Scientist: A lysine on one of the target's helices meets both a side chain and the backbone of the nanobody. The target is a RelE/ParE family toxin of a type II toxin-antitoxin system, from Thomasclavelia ramosa.

Its sequence is: MDLNYKIEYTDSAINDLNHIVSYLSDYGNPMIITNFKNEIKRSLDNIKFFPKSHTIVFNQHGYDYYKLIIKNYIFIYHIDENNCKIIIFRIFHELEDYQNKLGY

The starting nanobody is: QVQLQESGGGLVQAGGSLRLSCTTSGLNSGLYDMSWFRQAPGEEREFVGAISWNGSSTDYADSVKGRFTISRDNAKNTFYLQMNSLKTEDTAVYYCAASVVGMAYEPSEARYWGQGTQVTVSS

Modelled complex:
Amino acid sequence: MDLNYKIEYTDSAINDLNHIVSYLSDYGNPMIITNFKNEIKRSLDNIKFFPKSHTIVFNQHGYDYYKLIIKNYIFIYHIDENNCKIIIFRIFHELEDYQNKLGY
Amino acid sequence: QVQLQESGGGLVQAGGSLRLSCTTSGLNSGLYDMSWFRQAPGEEREFVGAISWNGSSTDYADSVKGRFTISRDNAKNTFYLQMNSLKTEDTAVYYCAASVVGMAYEPSEARYWGQGTQVTVSS
């Protein structure tokens, strides 16, 4: 592919992932984490080709923010088209009130 | 805080062997896959090889396949590069790198970097 978006994570999204992986580690089954990471990889590879294919959940500071659902988790991302980057902004559990947590 | 430190670099004759270590701290092993990159003077950082967080998957650059082996010991928080049948073109600074979700094949895919260790292969 001649033009590819690069996936980047905010520091907050990294912290969200660390907490999720720590939670999943408590089950003692490494296959759960492996499957989760594989699903994330596959879904992120898909949005590199189709970055605007998911629901827009809000607009802020000139960016549309999209919702990508992977397993029981909601990935909030936006696109920096000028730099060909997809920015993973936050990651929430599906049962969290992410709109309230984002002030939306 | 995640910190990566390479060690084991040095001077070795062509045909020889060398083992690099990358010691990690603050690393959530379930989150991070590990890669080795190298950089010769005047060149861009290039992929050498990678290993998944639990060691179940490895991948190597074509230029090192069959000569280099990557492994990890999560109990010791250590990630290894065994280099055999070294050639003068393997001379470079070697970096370990950690990536979030997926092995890094390009520098932009790595989240954390070590400071590098020099490997010099003499003829």
């Amino acid at each position: 592919m001649d033009l590819n978006y690069k996936i980047e994570y905010t520091d907050s999204a990294i912290n969200d992932l660390n907490h999720i992986v720590s939670y999943l580690s408590d089950y003692g089954n490494p296959m759960i984490i492996t499957n989760f990471k594989n699903e994330i990889k596959r879904s992120l590879d898909n949005i590199k080709f189709f970055p605007k294919s998911h629901t827009i959940v809000f607009n802020q500071h000139g960016y549309d923010y999209y919702k990508l659902i992977i397993k029981n988790y909601i990935f909030i991302y936006h696109i920096d088209e000028n730099n060909c980057k997809i920015i993973i902004f936050r990651i929430f559990h599906e049962l969290e009130d992410y709109q309230n947590k984002l002030g939306y | 805080q995640v910190q990566l430190q390479e060690s084991g670099g040095g001077l070795v004759q062509a045909g020889g062997s060398l083992r690099l270590s990358c010691t990690t701290s603050g690393l959530n092993s379930g989150l991070y896959d590990m890669s080795w990159f190298r950089q010769a003077p005047g060149e861009e950082r290039e992929f050498v090889g990678a290993i998944s967080w639990n060691g179940s998957s490895t991948d190597y650059a074509d230029s090192v396949k069959g000569r280099f082996t990557i492994s990890r010991d999560n109990a010791k928080n250590t990630f290894y590069l065994q280099m055999n049948s070294l050639k003068t073109e393997d001379t470079a600074v070697y970096y370990c790198a950690a990536s979030v979700v997926g092995m890094a094949y390009e520098p932009s895919e790595a989240r954390y970097w070590g400071q590098g260790t020099q490997v010099t292969v003499s003829s």

How do they fit together?

Colleague: The structures and binding effects here all come from computation, not measurement. Numbering runs sequentially along each chain, without an antibody scheme. That lysine, Lys37, forms a salt bridge with the binder's Asp33 and a hydrogen bond with its Leu31 backbone, both in CDR1. The site is mostly helical, with the target's Lys6 and Tyr9 on a strand beside CDR3. Each variant is compared with the template, the best design so far.

Scientist: What does glycine 30 to isoleucine do in CDR1?

Colleague: Predicted binding is stronger. Glycine only grazes the target's Val21, Ile33 and Lys37. Isoleucine settles against Val21 and Ile33, and its backbone hydrogen-bonds to Lys37. A branched hydrocarbon plausibly covers a greasy patch that glycine leaves open. This variant becomes the template.

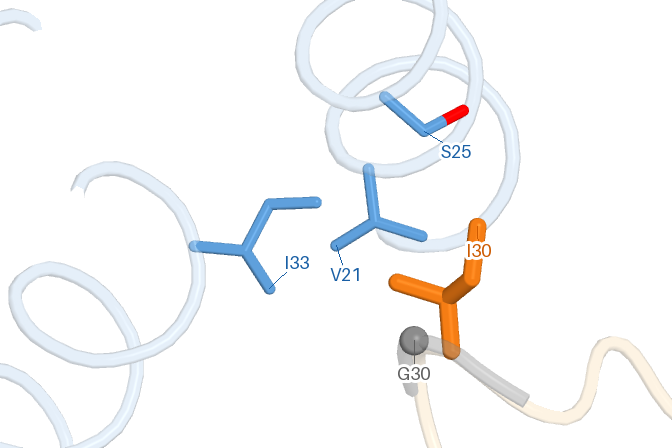
Glycine 30 to isoleucine, with the old side chain gray, the new one orange, and the target's Val21, Ser25 and Ile33 blue. The close-ups each come from a single predicted structure, whose polar contacts are dashed; the description keeps to bonds found in a majority of the models.

Scientist: And tryptophan 53 to leucine, in CDR2?

Colleague: Predicted affinity falls sharply. The indole lies across the target's Pro30, Ile33, Thr34 and Lys37, whereas leucine reaches only Lys37. It seems too small to span that stretch of helix, so Trp53 stays.

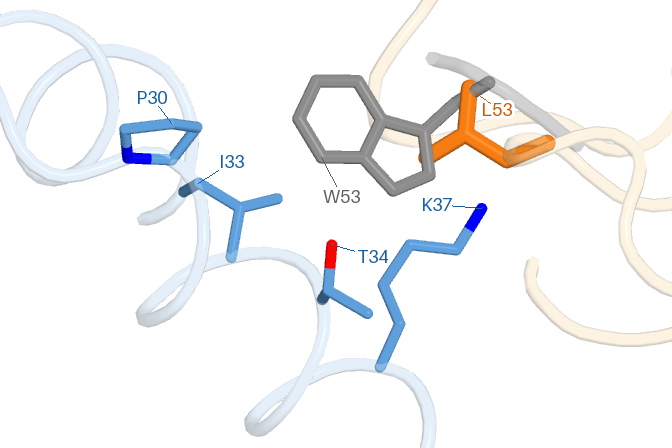
Tryptophan 53 to leucine, with the target's Pro30, Ile33, Thr34 and Lys37.

Scientist: What about leucine 31 to threonine, in CDR1?

Colleague: That is expected to reduce affinity. Leucine rests on the target's Leu17 and Val21. Threonine keeps Leu17 and the backbone bond to Lys37, but trades Val21 for a hydrogen bond to Asn18. The polar gain apparently does not repay the lost nonpolar contact, and the template keeps leucine.

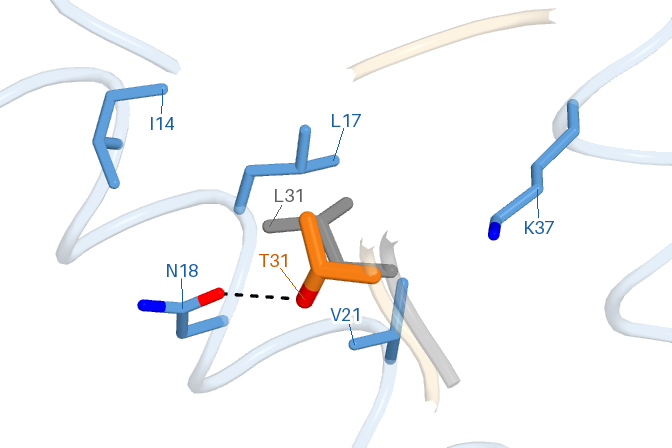
Leucine 31 to threonine, with the target's Ile14, Leu17, Asn18, Val21 and Lys37.

Scientist: Suppose CDR3 takes valine 100 to isoleucine, valine 101 to glutamate, glycine 102 to tryptophan and arginine 111 to phenylalanine.

Colleague: Predicted binding is far weaker, and none is kept. Ile100 stays on the target's Tyr9 but swaps Ile14 for Leu17. Glu101 holds Ile40, leaves Lys41 and hydrogen-bonds to Tyr9. Trp102 adds contact with the target's Ile7, Lys41, Leu44 and Asp45. Phe111 lies against Glu8, Tyr9 and Ile14, but lacks arginine's salt bridge to Asp11 and hydrogen bond to the Tyr9 backbone. The binder's Asp33 also loses its bridge to Lys37. Those polar losses may outweigh the added surface, though no single edit can be blamed.

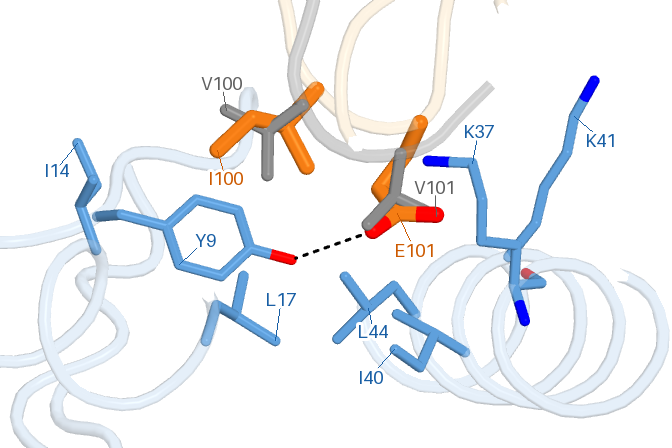
Valine 101 to glutamate and valine 100 to isoleucine, with the target's Tyr9, Ile14, Leu17, Lys37, Ile40, Lys41 and Leu44.

Scientist: How does leucine 31 to serine fare?

Colleague: It is predicted to destabilize the complex. Like threonine, serine hydrogen-bonds to the target's Asn18, but it leaves both Leu17 and Val21. The binder's Val100 gains a backbone bond to Lys37, while its Ile30 slips off Ile33 and its Asp33 loses the salt bridge. Again a small polar group looks a poor substitute, so Leu31 remains.

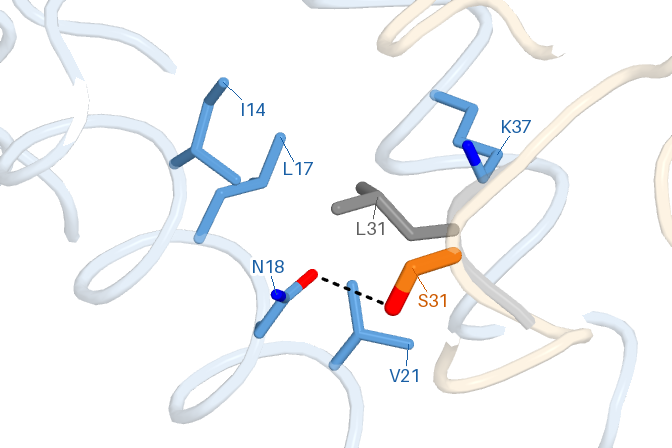
Leucine 31 to serine, with the target's Ile14, Leu17, Asn18, Val21 and Lys37.

Scientist: And arginine 111 to tyrosine, in CDR3?

Colleague: Predicted affinity falls. Tyrosine preserves the contact with the target's Ile14 but engages neither Asp11 nor the Tyr9 backbone. A neutral ring cannot form the salt bridge, which probably explains the loss. Arginine stays.

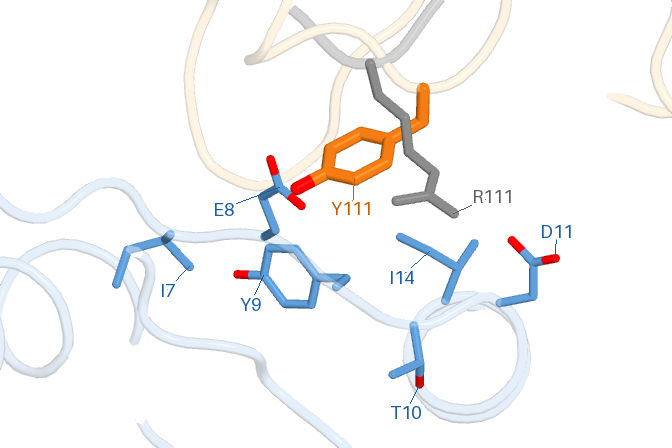
Arginine 111 to tyrosine, with the target's Ile7, Glu8, Tyr9, Thr10, Asp11 and Ile14.

Scientist: What happens with leucine 31 to phenylalanine?

Colleague: Modelled binding is much weaker. The ring keeps the target's Leu17 and Val21 and adds Ile33, Phe36, Lys37 and Ile40, but the nanobody shifts. Despite new hydrogen bonds elsewhere in CDR1, the binder's Ile30 leaves Val21 and its Asp33 no longer pairs with Lys37. The ring seems to fit only by displacing its neighbors, so the template is unchanged.

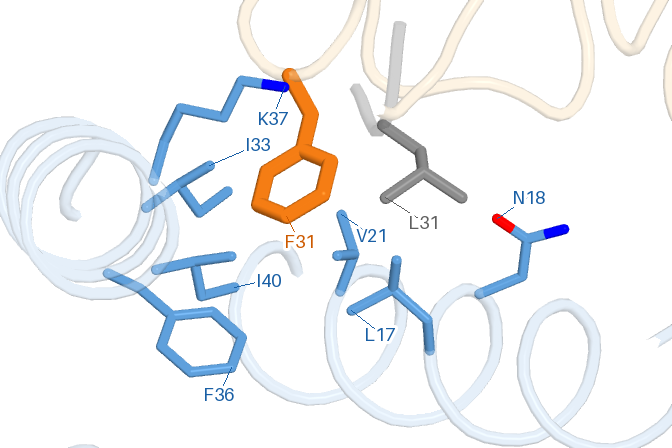
Leucine 31 to phenylalanine, with the target's Leu17, Asn18, Val21, Ile33, Phe36, Lys37 and Ile40.

Scientist: And valine 101 to phenylalanine, in CDR3?

Colleague: Predicted affinity is essentially unchanged. Valine touches the target's Ile40 and Lys41; phenylalanine gives up Lys41 and reaches Leu17, Phe36 and Lys37. Meanwhile the binder loses hydrogen bonds from Asn28 to Ser22 and from Leu31 to Lys37, and its Trp53 leaves Pro30. Gains and losses may cancel, and valine is retained.

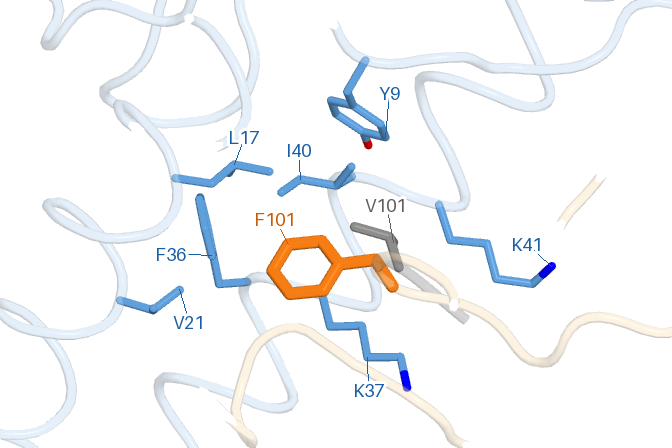
Valine 101 to phenylalanine, with the target's Tyr9, Leu17, Val21, Phe36, Lys37, Ile40 and Lys41.

Scientist: What about arginine 111 to histidine?

Colleague: That is expected to reduce affinity greatly. Histidine, shorter and mostly uncharged, keeps only the target's Ile14, losing the links to Asp11 and Tyr9. The contacts do not explain why it fares worse than tyrosine. Arg111 remains.

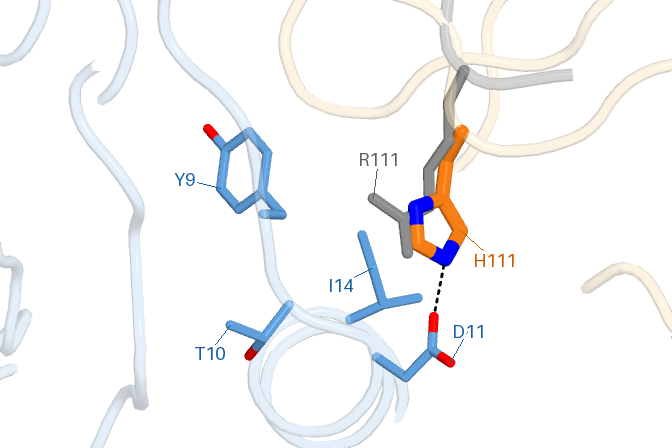
Arginine 111 to histidine, with the target's Tyr9, Thr10, Asp11 and Ile14.

Scientist: Take asparagine 28 to phenylalanine and leucine 31 to phenylalanine in CDR1, with valine 100 to asparagine and arginine 111 to histidine in CDR3.

Colleague: Predicted binding is far weaker, and the variant is dropped. No reliable arrangement emerges, so its contacts are unknown. The edits remove the side chain that bonds to the target's Ser22 and put a polar group where valine meets Tyr9 and Ile14. Phe31 and His111 each do poorly alone, so the other edits cannot be judged.

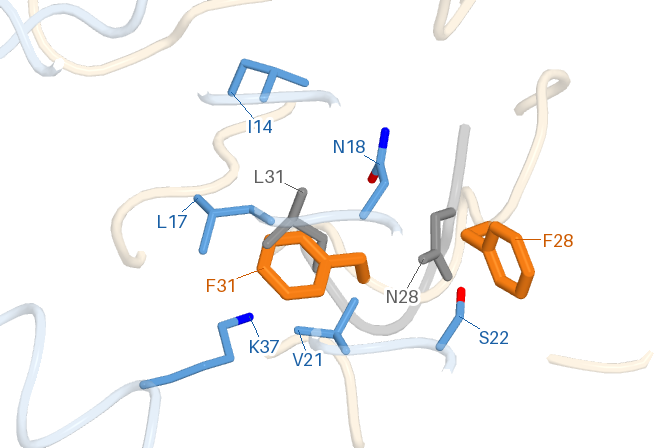
Leucine 31 to phenylalanine and asparagine 28 to phenylalanine, laid onto the template's pose, with the target's Ile14, Leu17, Asn18, Val21, Ser22 and Lys37.

Scientist: Now take serine 29 to leucine and tyrosine 32 to phenylalanine in CDR1, with serine 99 to glycine and proline 107 to glutamate in CDR3.

Colleague: Together they are predicted to stabilize the complex. Phe32 rests against the target's Ile14, which tyrosine only brushes. The other edited positions make no lasting target contact before or after. The binder's Asn28 switches its hydrogen bond from Ser22 to Asn18, and its Arg111 leaves Ile14. The loops may be settling differently, but the credit cannot be divided. All four edits enter the template.

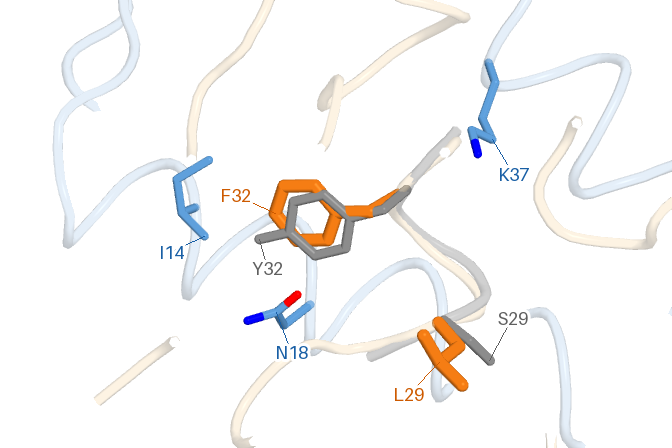
Tyrosine 32 to phenylalanine and serine 29 to leucine, with the target's Ile14, Asn18 and Lys37.

Scientist: And phenylalanine 32 to proline?

Colleague: Predicted affinity rises. Proline abandons the target's Ile14 and merely skims Lys37, but CDR1 rearranges. The backbones of the binder's Asn28 and Ile30 now hydrogen-bond to Asn18, and Ile30 leans on that residue while releasing Ile33 and Lys37. Proline restricts backbone rotation, so it may hold the loop in a shape suited to Asn18. The template takes Pro32.

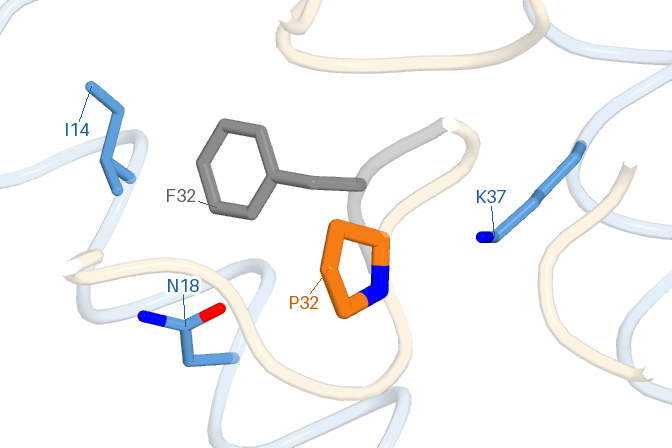
Phenylalanine 32 to proline, with the target's Ile14, Asn18 and Lys37.

Scientist: What of isoleucine 30 to phenylalanine in CDR1, plus valine 101 to leucine, glutamate 109 to leucine and tyrosine 112 to phenylalanine in CDR3?

Colleague: The set is predicted to destabilize the complex severely and is not kept. In the template, Ile30 fits against the target's Asn18 and Val21, and Val101 against Lys37, Ile40 and Lys41; Glu109 and Tyr112 are peripheral. Larger side chains might crowd those fitted positions, but the variant cannot be placed dependably, so the cause is unresolved.

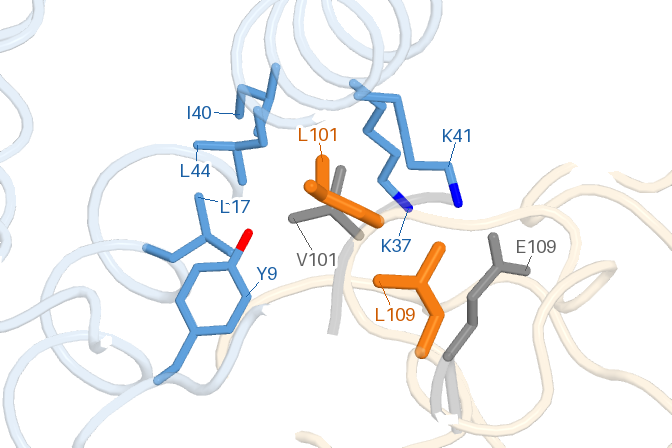
Valine 101 to leucine and glutamate 109 to leucine, laid onto the template's pose, with the target's Tyr9, Leu17, Lys37, Ile40, Lys41 and Leu44.

Scientist: How about asparagine 28 to glutamate, in CDR1?

Colleague: Predicted affinity drops steeply. Asparagine bonds to the target's Asn18 through both side chain and backbone, while glutamate hardly reaches it. The binder's Ser108 also loses contact with Lys6. A longer, charged side chain that cannot donate a hydrogen bond seems ill suited here, so Asn28 stays.

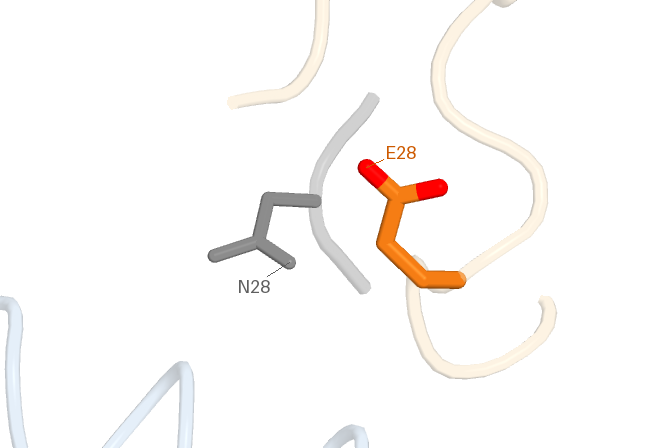
Asparagine 28 to glutamate, with the old binder laid onto the new pose and no target residue near enough to draw.

Scientist: And its neighbor, leucine 29 to glutamate?

Colleague: Computed binding is much weaker, so leucine stays. It only lightly touches the target's Ile14 and Asn18, yet with glutamate there is no trustworthy placement. Direct contacts do not explain so large an effect.

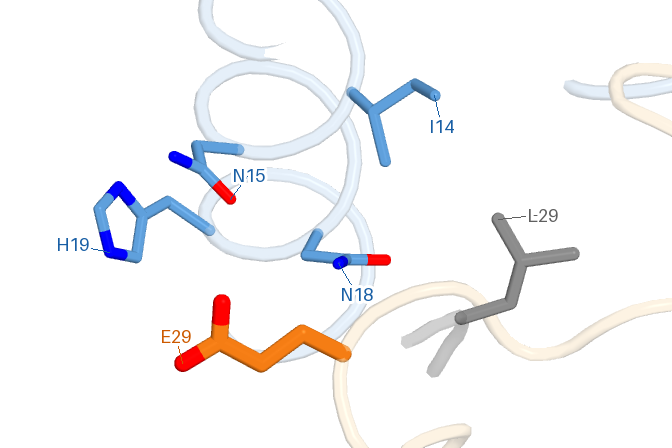
Leucine 29 to glutamate, laid onto the template's pose, with the target's Ile14, Asn15, Asn18 and His19.

Scientist: What does leucine 29 to serine do?

Colleague: Restoring serine is expected to reduce affinity markedly. It sits loosely near the target's Asn18, Val21 and Ser22. The binder's Arg111 regains Ile14, but its Asn28 and Ile30 lose their hydrogen bonds to Asn18. Leucine, which is retained, may support the loop that presents them.

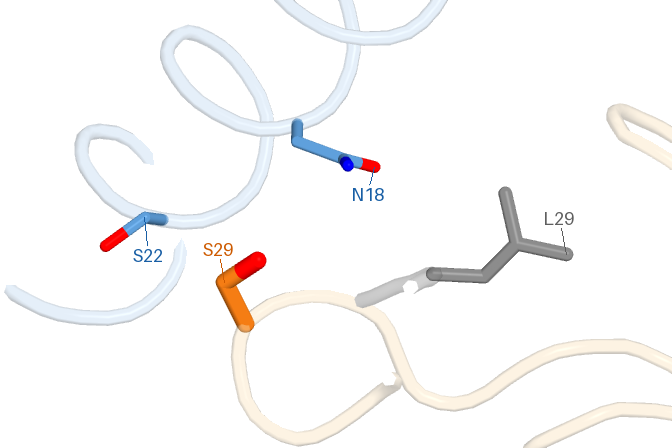
Leucine 29 to serine, with the old binder laid onto the new pose and the target's Asn18 and Ser22.

Scientist: And leucine 29 to phenylalanine?

Colleague: Predicted binding is again far weaker. The ring finds no stable target contact, and the same hydrogen bonds to the target's Asn18 disappear. With charged, small and aromatic replacements all faring poorly, the loop probably needs leucine's shape as well as its hydrophobicity. The template keeps it.

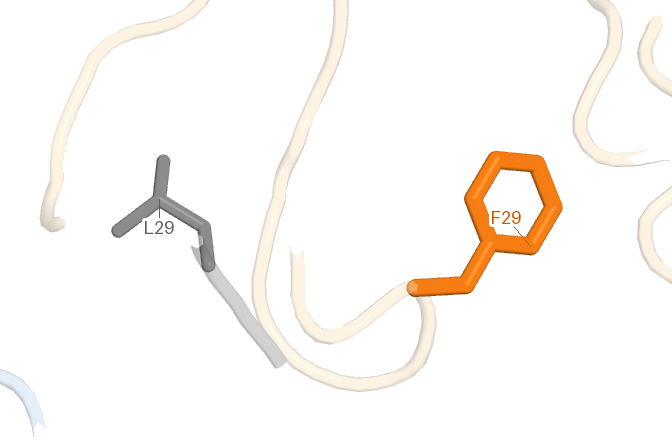
Leucine 29 to phenylalanine, with the old binder laid onto the new pose and no target residue close enough to draw.

Scientist: Which design is best overall?

Colleague: The template carrying Leu29, Ile30, Pro32, Gly99 and Glu107. Its predicted binding is far stronger than the starting nanobody's, and its interface is modelled with confidence.

Its sequence is: QVQLQESGGGLVQAGGSLRLSCTTSGLNLILPDMSWFRQAPGEEREFVGAISWNGSSTDYADSVKGRFTISRDNAKNTFYLQMNSLKTEDTAVYYCAAGVVGMAYEESEARYWGQGTQVTVSS

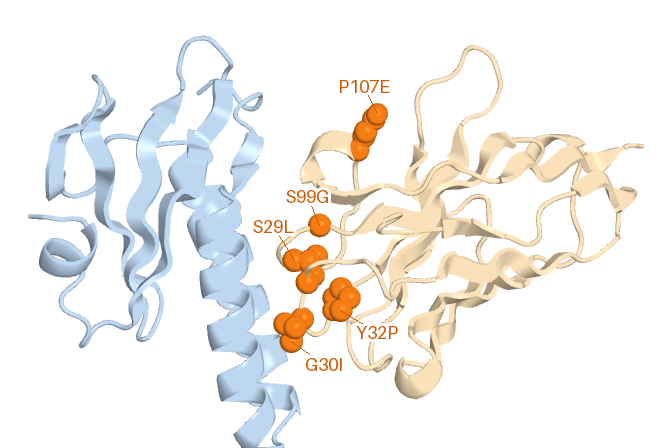
The final complex, with the target pale blue, the binder pale orange, and side chains that differ from the start as orange spheres.

Scientist: So what does this target want from a binder?

Colleague: The predictions favor a CDR1 shaped around the target's Asn18, with Asn28 and the Ile30 backbone supplying hydrogen bonds, and Leu29 and Pro32 apparently supporting the loop. The target's Val21 suits medium aliphatic side chains, the binder's Ile30 and Leu31, while its Lys37 pairs with Asp33 and the Leu31 backbone. In CDR2, the broad ring of Trp53 covers the target's Pro30, Ile33 and Lys37 and bonds to Thr34. In CDR3, Val100 and Val101 provide nonpolar contact around the target's Tyr9, Ile14 and Ile40, and Arg111 offers the reach and charge for Asp11 and the Tyr9 backbone.

The predictions disfavor small polar or aromatic residues at binder position 31, leucine at 53, rings at 111, glutamate at 28, and every replacement tried for Leu29. Extra bulk brings no predicted gain in the variants where it costs the existing bonds to the target's Lys37 or Asn18.